Binder variants against a PaaI family thioesterase

Our target is a PaaI family thioesterase, with this sequence: MYLMKNIHPIVQKMLADDRMTAWLKAEVLESSPGFCRVEMVAREEMANGFGIVHGSITFALADSAIAFAANAHGRHAVSLNTSIRHLAPVKIGDRLVAEATVTTLKHRIVNVDAIILNQNGDRVADVQATGYRKKEEW

We start from this minibinder: SLDERLEREFAGMTESEQRSFLHVAVADLREDEAAGSGKAREEARDGRREIRVYRRYLERVGNPELLRILQ

Modelled complex:
Amino acid sequence: MYLMKNIHPIVQKMLADDRMTAWLKAEVLESSPGFCRVEMVAREEMANGFGIVHGSITFALADSAIAFAANAHGRHAVSLNTSIRHLAPVKIGDRLVAEATVTTLKHRIVNVDAIILNQNGDRVADVQATGYRKKEEW
Amino acid sequence: SLDERLEREFAGMTESEQRSFLHVAVADLREDEAAGSGKAREEARDGRREIRVYRRYLERVGNPELLRILQ
């Protein structure tokens, strides 16, 4: 199934040079102004010696989804603050989906919430972010 | 007005959020000033105006720690 037909043009531009999102082998499932859903599969090299995936991987997936949701409103947005609450362990082979939703859109401030679910629908993390909206448009 | 909206947005943040915001706003302004293009000059002018709004607010409420970021 080809998922690129649901990718907002701004997100498509961002993906073209996003080496970190590419390294995750993350796929954007849906994007629009204020929303983004991104999927990845956790790989062996992302885990510690006990097979538990590092929380930095979950954070990286969420961070990409958050950035895509915020920037798709048209103006460049950069991160000010991001916090993550880890709710369940992630194991090698887990399919992770990050869903980011803009909750506030102001002149200089954008707030974004994200949740990360595994293949069973379990919530493995909650993320809250604040971004700075530049005047520059995409 | 835009100045009133900017002040309300800024005043509505926690001090920790204001700190992060000011660092990014100053960095953004410095980037525009260094670029020197016609568009970057316009953006720098706007950025300086916005920084003046935050400075005036911080002076009024008396927050010297955050004012130092705007030096």
């Amino acid at each position: 199934m080809y998922l690129m037909k649901n990718i907002h043009p701004i997100v498509q531009k961002m993906l073209a040079d996003d080496r970190m999102t590419a390294w995750l082998k993350a796929e954007v499932l849906e994007s629009s102004p204020g929303f983004c859903r991104v999927e990845m599969v956790a790989r062996e090299e992302m885990a510690n010696g006990f097979g538990i995936v590092h929380g930095s991987i979950t954070f990286a997936l969420a961070d990409s989804a958050i950035a895509f949701a915020a920037n798709a409103h048209g103006r460049h947005a950069v991160s000010l603050n991001t916090s993550i609450r880890h709710l369940a362990p992630v194991k090698i082979g887990d399919r992770l989906v990050a869903e980011a939703t803009v909750t506030t859109l102001k002149h200089r401030i954008v707030n974004v919430d994200a949740i990360i679910l595994n293949q069973n629908g379990d919530r493995v993390a909650d993320v809250q972010a604040t971004g700075y909206r530049k005047k520059e448009e995409w | 007005s835009l100045d009133e909206r900017l002040e309300r947005e800024f005043a509505g943040m926690t001090e920790s959020e204001q700190r992060s915001f000011l660092h990014v706003a100053v960095a953004d302004l410095r980037e525009d000033e260094a670029a020197g293009s016609g568009k970057a000059r316009e953006e720098a002018r706007d950025g300086r105006r916005e920084i003046r709004v935050y400075r005036r607010y911080l002076e009024r409420v008396g927050n010297p720690e955050l004012l130092r970021i705007l030096q």

Every structure here is computed, and every change in binding is a model's judgment of the interface rather than a measurement.

The first variant puts arginine in place of the binder's Asp28 and alanine in place of its Glu50, and the prediction is impaired binding. Asp28, on helix 2, rests on the target's Tyr132 and pairs with its Lys134, where arginine brings a like charge. Alanine, on helix 3, gives up a salt bridge to the target's Arg108. Either loss could matter. The starting design remains the template, meaning the best so far, on which each variant is built.

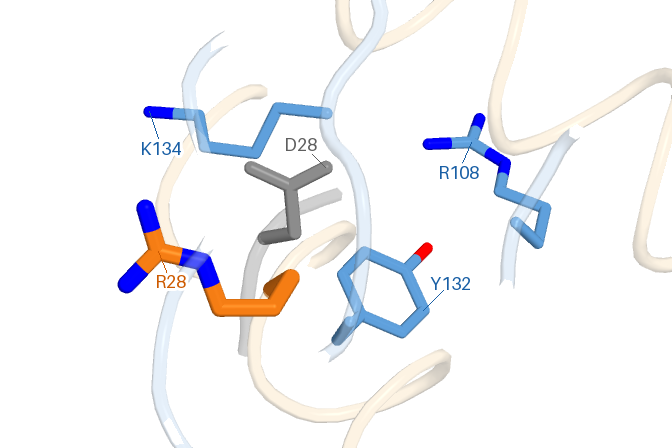
Arginine in place of Asp28, with the old side chain gray, the new one orange, and the target's Arg108, Tyr132 and Lys134 blue. Here and below, any dashes link polar atoms that lie close in one sampled model; only those that persist from model to model count as bonds in the text.

Looking at alanine in place of Glu9 with glutamate in place of Asp46, the computed verdict is strongly unfavorable. In the template, Glu9 on helix 1 hydrogen-bonds to the target's backbone at His107 and Arg108, while Asp46 on helix 3 pairs with the target's Lys135. The model cannot place this variant reliably, so contacts cannot divide the blame.

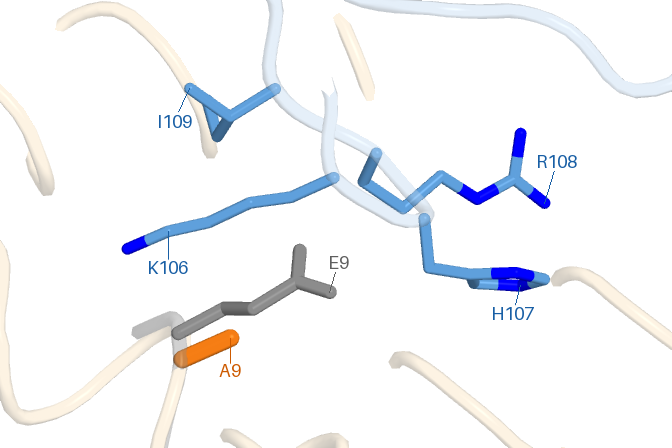
Alanine in place of Glu9, overlaid on the template's pose beside target residues Lys106 to Ile109.

In this binder, leucine in place of Glu9 reduces predicted binding. No dependable pose emerges, but leucine's side chain cannot accept hydrogen bonds, so it presumably forfeits glutamate's hold on the target's loop.

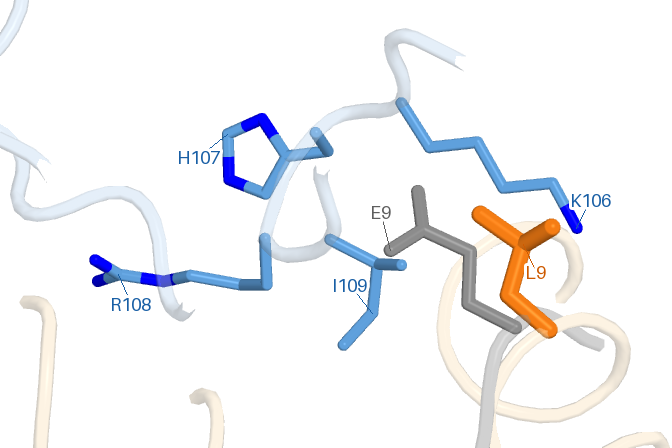
Leucine in place of Glu9, laid onto the template's pose near target residues Lys106 to Ile109.

Given tyrosine in place of Met13 and phenylalanine in place of Glu50, the model expects greatly diminished binding. Met13, in a binder loop, lies against the target's Ile109, and Glu50 pairs with its Arg108. Added bulk and lost charge are both plausible causes, though the variant's placement is too uncertain to tell.

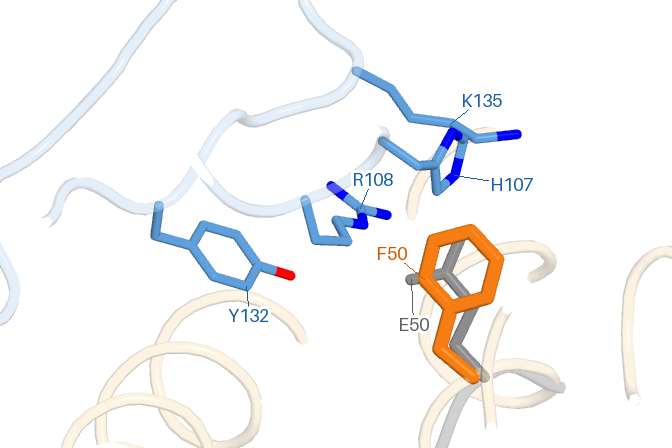
Phenylalanine in place of Glu50, overlaid on the template's pose by the target's His107, Arg108, Tyr132 and Lys135.

For the variant with tyrosine in place of Glu9, we'd expect binding far weaker than the template's. The model finds no convincing pose. A large neutral ring is probably a poor stand-in for a carboxylate against the target's backbone at His107 and Arg108.

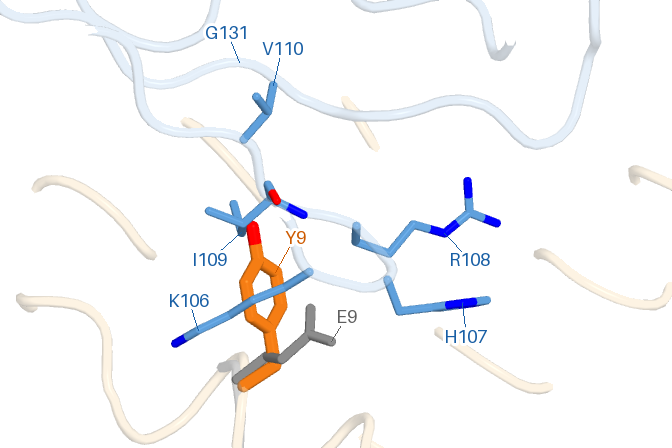
Tyrosine in place of Glu9, laid onto the template's pose with target residues Lys106 to Val110 and Gly131.

Next is leucine in place of Ser20, a predicted impairment. On helix 2, a hydrogen bond to the target's Asn81 gives way to contact with its Leu80, and the binder's Asp28 comes off the target's Tyr132. Perhaps the larger side chain disturbs how the helix sits.

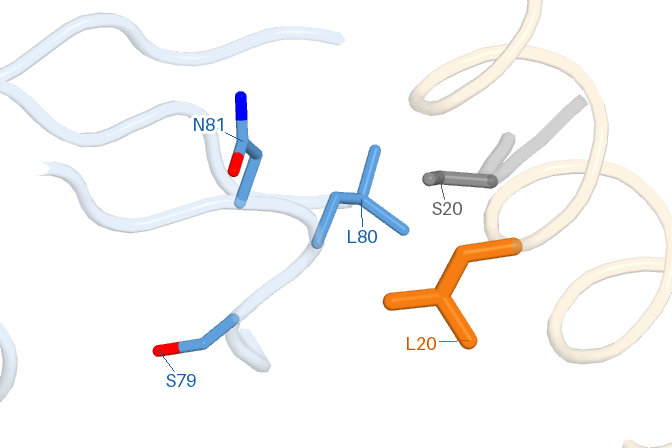
Leucine in place of Ser20, beside the target's Ser79, Leu80 and Asn81.

With lysine in place of Glu17 and threonine in place of Gly47, the modelled verdict is strongly favorable. Glu17, on helix 2, only grazes the target's strands, whereas lysine lies against Asn81 there and hydrogen-bonds to Thr130. On helix 3, threonine adds a hydrogen bond to the target's Arg108, where glycine has no lasting contact. The binder's Asp28 also gains bonds to the target's Arg108 and Tyr132, although Glu9 and Ser20 on the binder give up contacts. The new polar network probably explains the gain, but we cannot credit either substitution alone. Both enter the template.

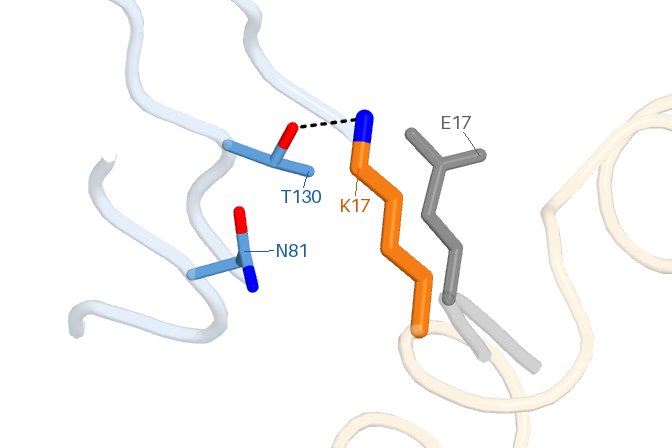
Lysine in place of Glu17, with the target's Asn81 and Thr130.

In this template, leucine in place of Met13 boosts predicted binding. Both side chains touch the target's Ile109, but branched, less flexible leucine may seat the loop better. Consistent with that, the binder's Glu9 regains its bond to the target's Arg108 backbone, Lys17 settles against the target's Thr130, and Glu50 pairs with the target's Lys135. We carry the leucine forward.

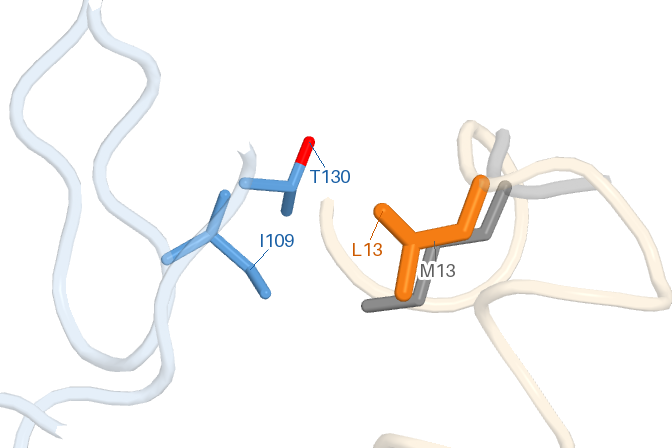
Leucine in place of Met13, near the target's Ile109 and Thr130.

Given threonine in place of Glu50, the model expects sharply diminished binding. Glutamate hydrogen-bonds to the target's His107 and forms salt bridges with its Arg108 and Lys135. Threonine manages only a hydrogen bond to Arg108, and the binder's Asp28 loses its bonds to the target's Arg108 and Tyr132. This basic patch seems to need both reach and negative charge.

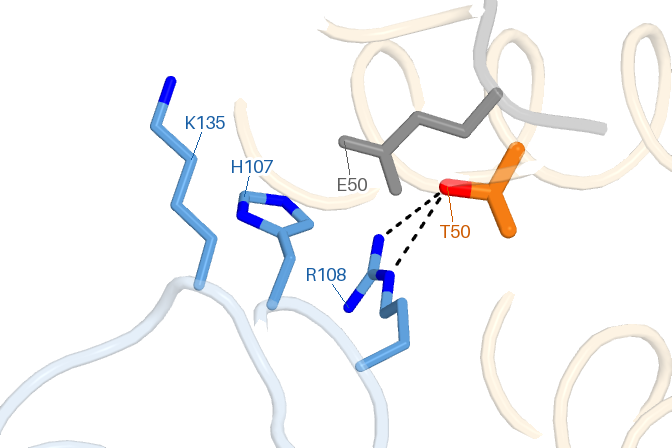
Threonine in place of Glu50, with the target's His107, Arg108 and Lys135.

With leucine in place of Glu9 and tryptophan in place of Asp46, we'd expect much weaker binding than the template's. The substitutions remove acids that bond to the target's backbone from His107 to Ile109 and to its Lys135. Those losses are a likely cause, though there is no trustworthy pose to inspect.

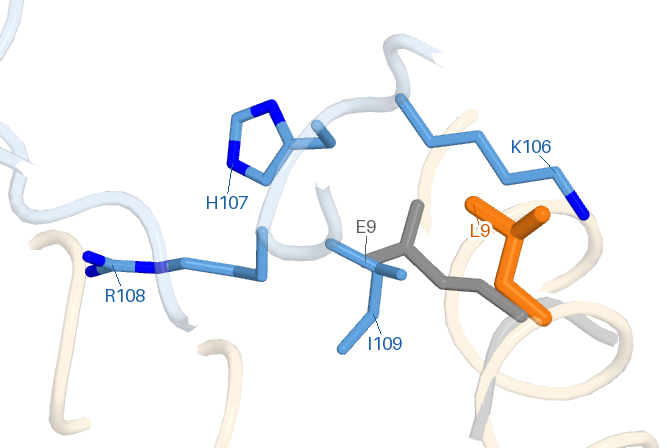
Leucine in place of Glu9, superimposed on the template's pose beside target residues Lys106 to Ile109.

Now take arginine in place of Glu50, for which the prediction is a severe impairment. The binder's position becomes uncertain, plausibly because a positive charge now faces the target's Arg108 and Lys135, glutamate's former partners.

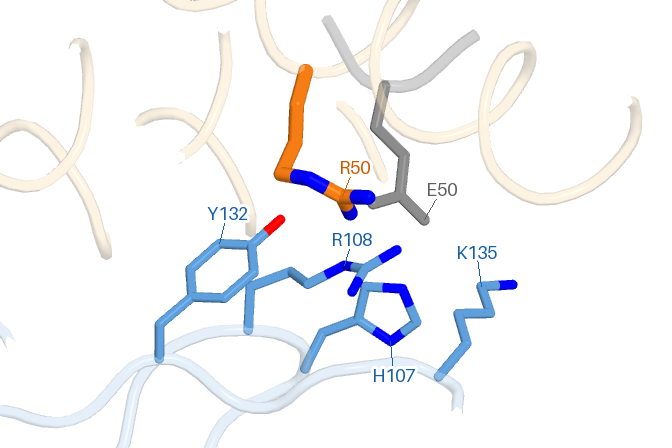
Arginine in place of Glu50, with the target's His107, Arg108, Tyr132 and Lys135.

Looking at alanine in place of Ser20 with glutamate in place of Asp46, the computed verdict is neutral. Alanine touches the target's Leu80 just as serine does, while glutamate lets go of the salt bridge to its Lys135. Unless the effects cancel, neither that bridge nor serine's hydroxyl seems essential. The template stays as it is.

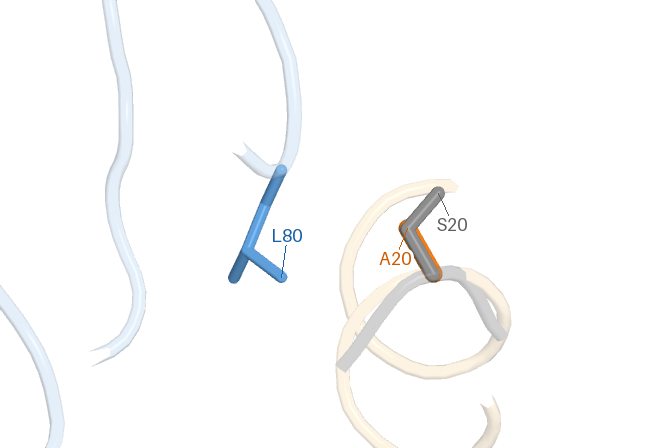
Alanine in place of Ser20, next to the target's Leu80.

In this binder, tryptophan in place of Phe21 greatly reduces predicted binding. Phenylalanine, on helix 2, nestles among the target's Leu80, Arg108, Ile109 and Tyr132. The variant has no reliable pose, and we can only infer that the larger ring does not fit.

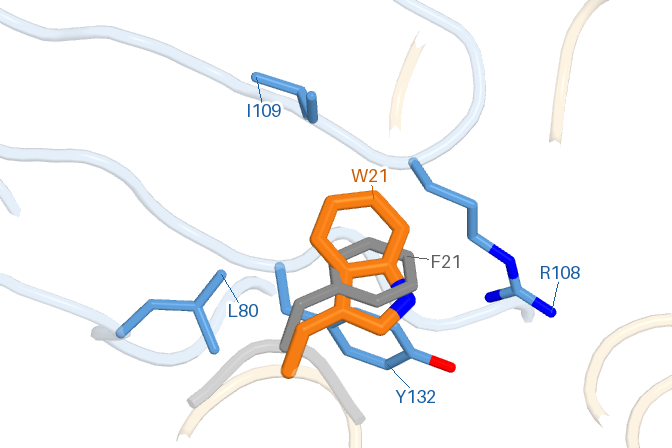
Tryptophan in place of Phe21, with the target's Leu80, Arg108, Ile109 and Tyr132.

Given tyrosine in place of Leu6 and asparagine in place of Leu13, the model expects much poorer binding. Tyrosine keeps helix 1 in touch with the target's His107, but polar asparagine scarcely reaches its Ile109, and the binder's Lys17 leaves the target's Asn81. Lost hydrophobic contact is a reasonable suspect, though tyrosine may contribute.

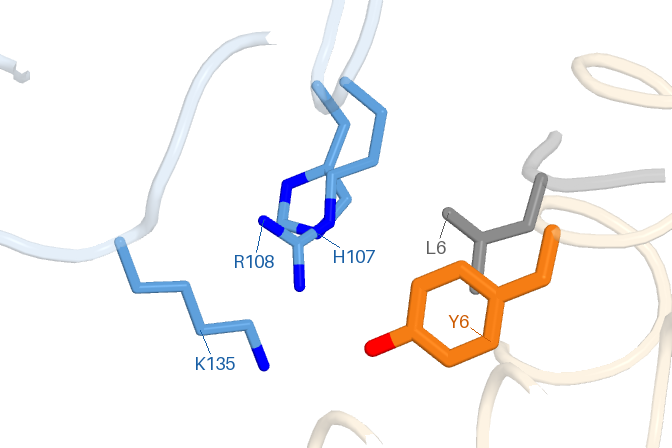
Tyrosine in place of Leu6, with the target's His107, Arg108 and Lys135.

For tryptophan in place of Asp28 together with phenylalanine in place of Glu31, we'd expect binding far below the template's. Tryptophan leans on the target's Val78 and Lys134 but loses aspartate's bonds to its Arg108 and Tyr132. Phenylalanine drops a salt bridge to Lys134 and finds no stable partner. The binder's Asp32 and Glu43 form new salt bridges, apparently without making up the difference.

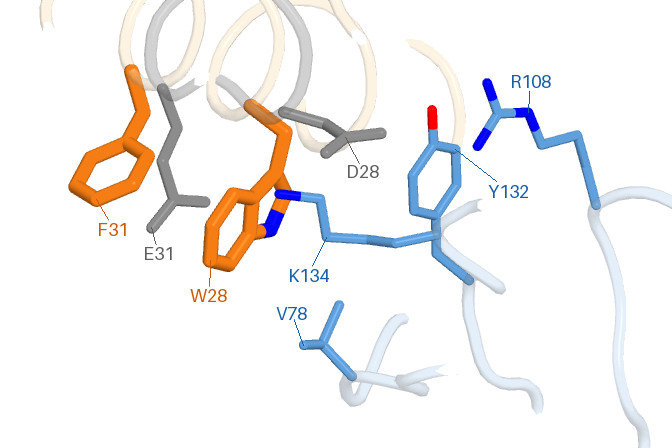
Tryptophan in place of Asp28 and phenylalanine in place of Glu31, with the target's Val78, Arg108, Tyr132 and Lys134.

Then comes glutamine in place of both Glu9 and Glu31, a predicted impairment. Gln9 still touches the target's Lys106 but loses the backbone hydrogen bonds, and Gln31 holds the target's Lys134 by a hydrogen bond instead of a salt bridge. Since the shapes hardly change, charge probably matters at one or both positions.

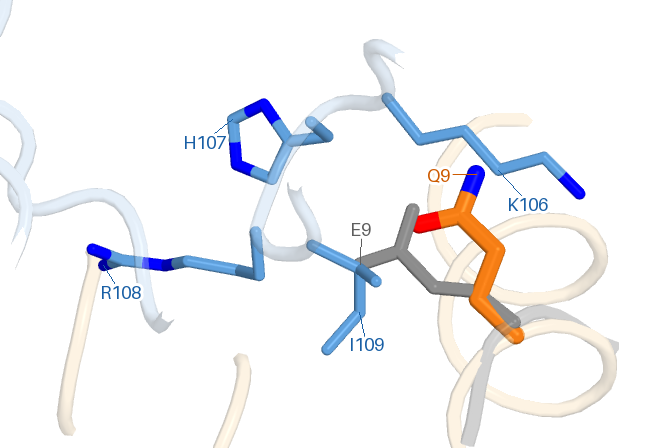
Glutamine in place of Glu9, beside target residues Lys106 to Ile109.

With leucine in place of Phe21 and aspartate in place of Glu50, the modelled verdict is strongly unfavorable. Leucine keeps phenylalanine's partners except the target's Arg108. Aspartate still pairs with that arginine but misses the target's His107 and Lys135, and the binder's Asp28 loses its bonds to the target's Arg108 and Tyr132. Either replacement may simply be too small.

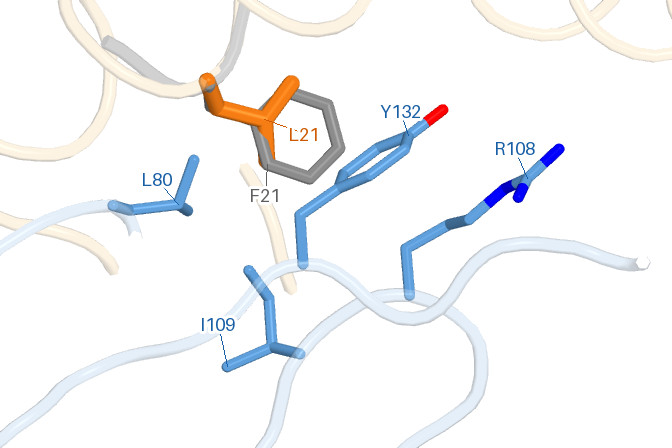
Leucine in place of Phe21, among the target's Leu80, Arg108, Ile109 and Tyr132.

In this template, glycine in place of Glu9 sharply reduces predicted binding. The model settles on no clear pose. Glycine has no side chain to offer the target's backbone from His107 to Ile109, and it may also loosen helix 1.

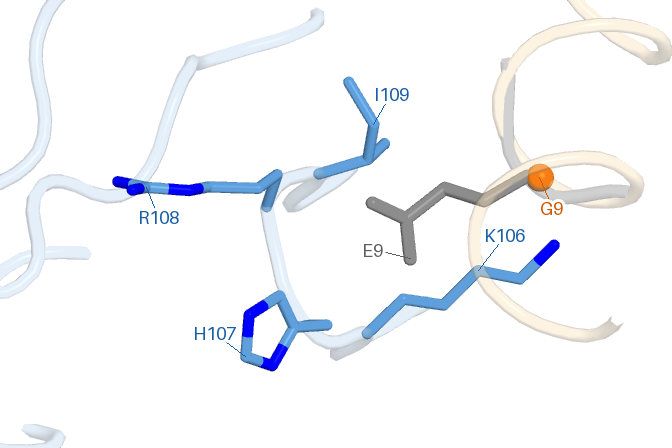
Glycine in place of Glu9, overlaid on the template's pose near target residues Lys106 to Ile109.

Given isoleucine in place of Leu6 and glutamate in place of Asp32, the model expects improved binding. Isoleucine only brushes the target's His107, which leucine rests against, and glutamate skims its Lys135, where aspartate has no regular partner. The binder's Asp46 and Glu50 gain packing against the target's Lys135 and His107 respectively, while Glu50 loses its bridge to Lys135. These mixed contacts don't clearly explain the gain. Both substitutions are kept.

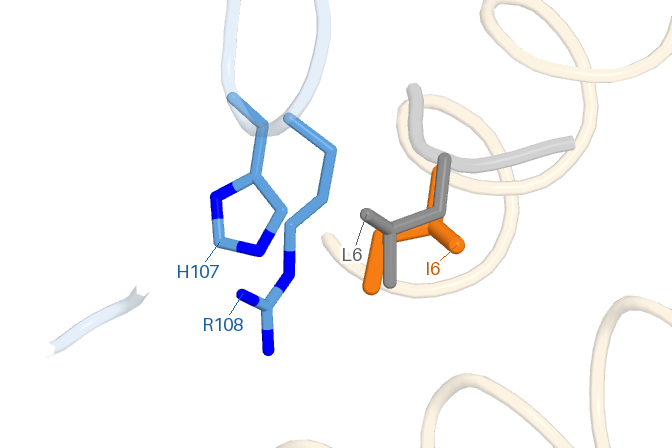
Isoleucine in place of Leu6, with the target's His107 and Arg108.

That variant is the best overall. It carries Ile6, Leu13, Lys17, Glu32 and Thr47, has a confidently modelled interface, and is predicted to bind far better than the start. Here is its sequence: SLDERIEREFAGLTESKQRSFLHVAVADLREEEAAGSGKAREEARDTRREIRVYRRYLERVGNPELLRILQ

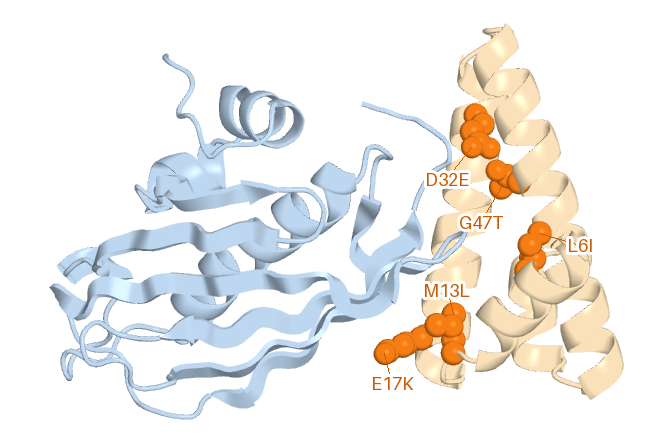
The final complex, with the target pale blue, the binder pale orange, and side chains that differ from the start as orange spheres.

So what does this target want? The predictions favor a closely fitted hydrophobic center over its Leu80, Ile109 and Tyr132, supplied by the binder's Phe21, Leu13, Val24 and Ala25, with a small residue at position 20. Around that they favor acids: Glu9 for the target's loop backbone, Asp28 and Glu50 for its Arg108, and probably Glu31 for its Lys134. Lys17 and Thr47 are favored as a pair, hydrogen-bonding to the target's Thr130 and Arg108.

The predictions argue against replacing Glu9, removing or reversing the charge of Glu50, and adding bulk at binder positions 20 and 21. Less firmly, since those substitutions come in pairs, they also discourage a polar residue at position 13 and giving up the acid at position 28.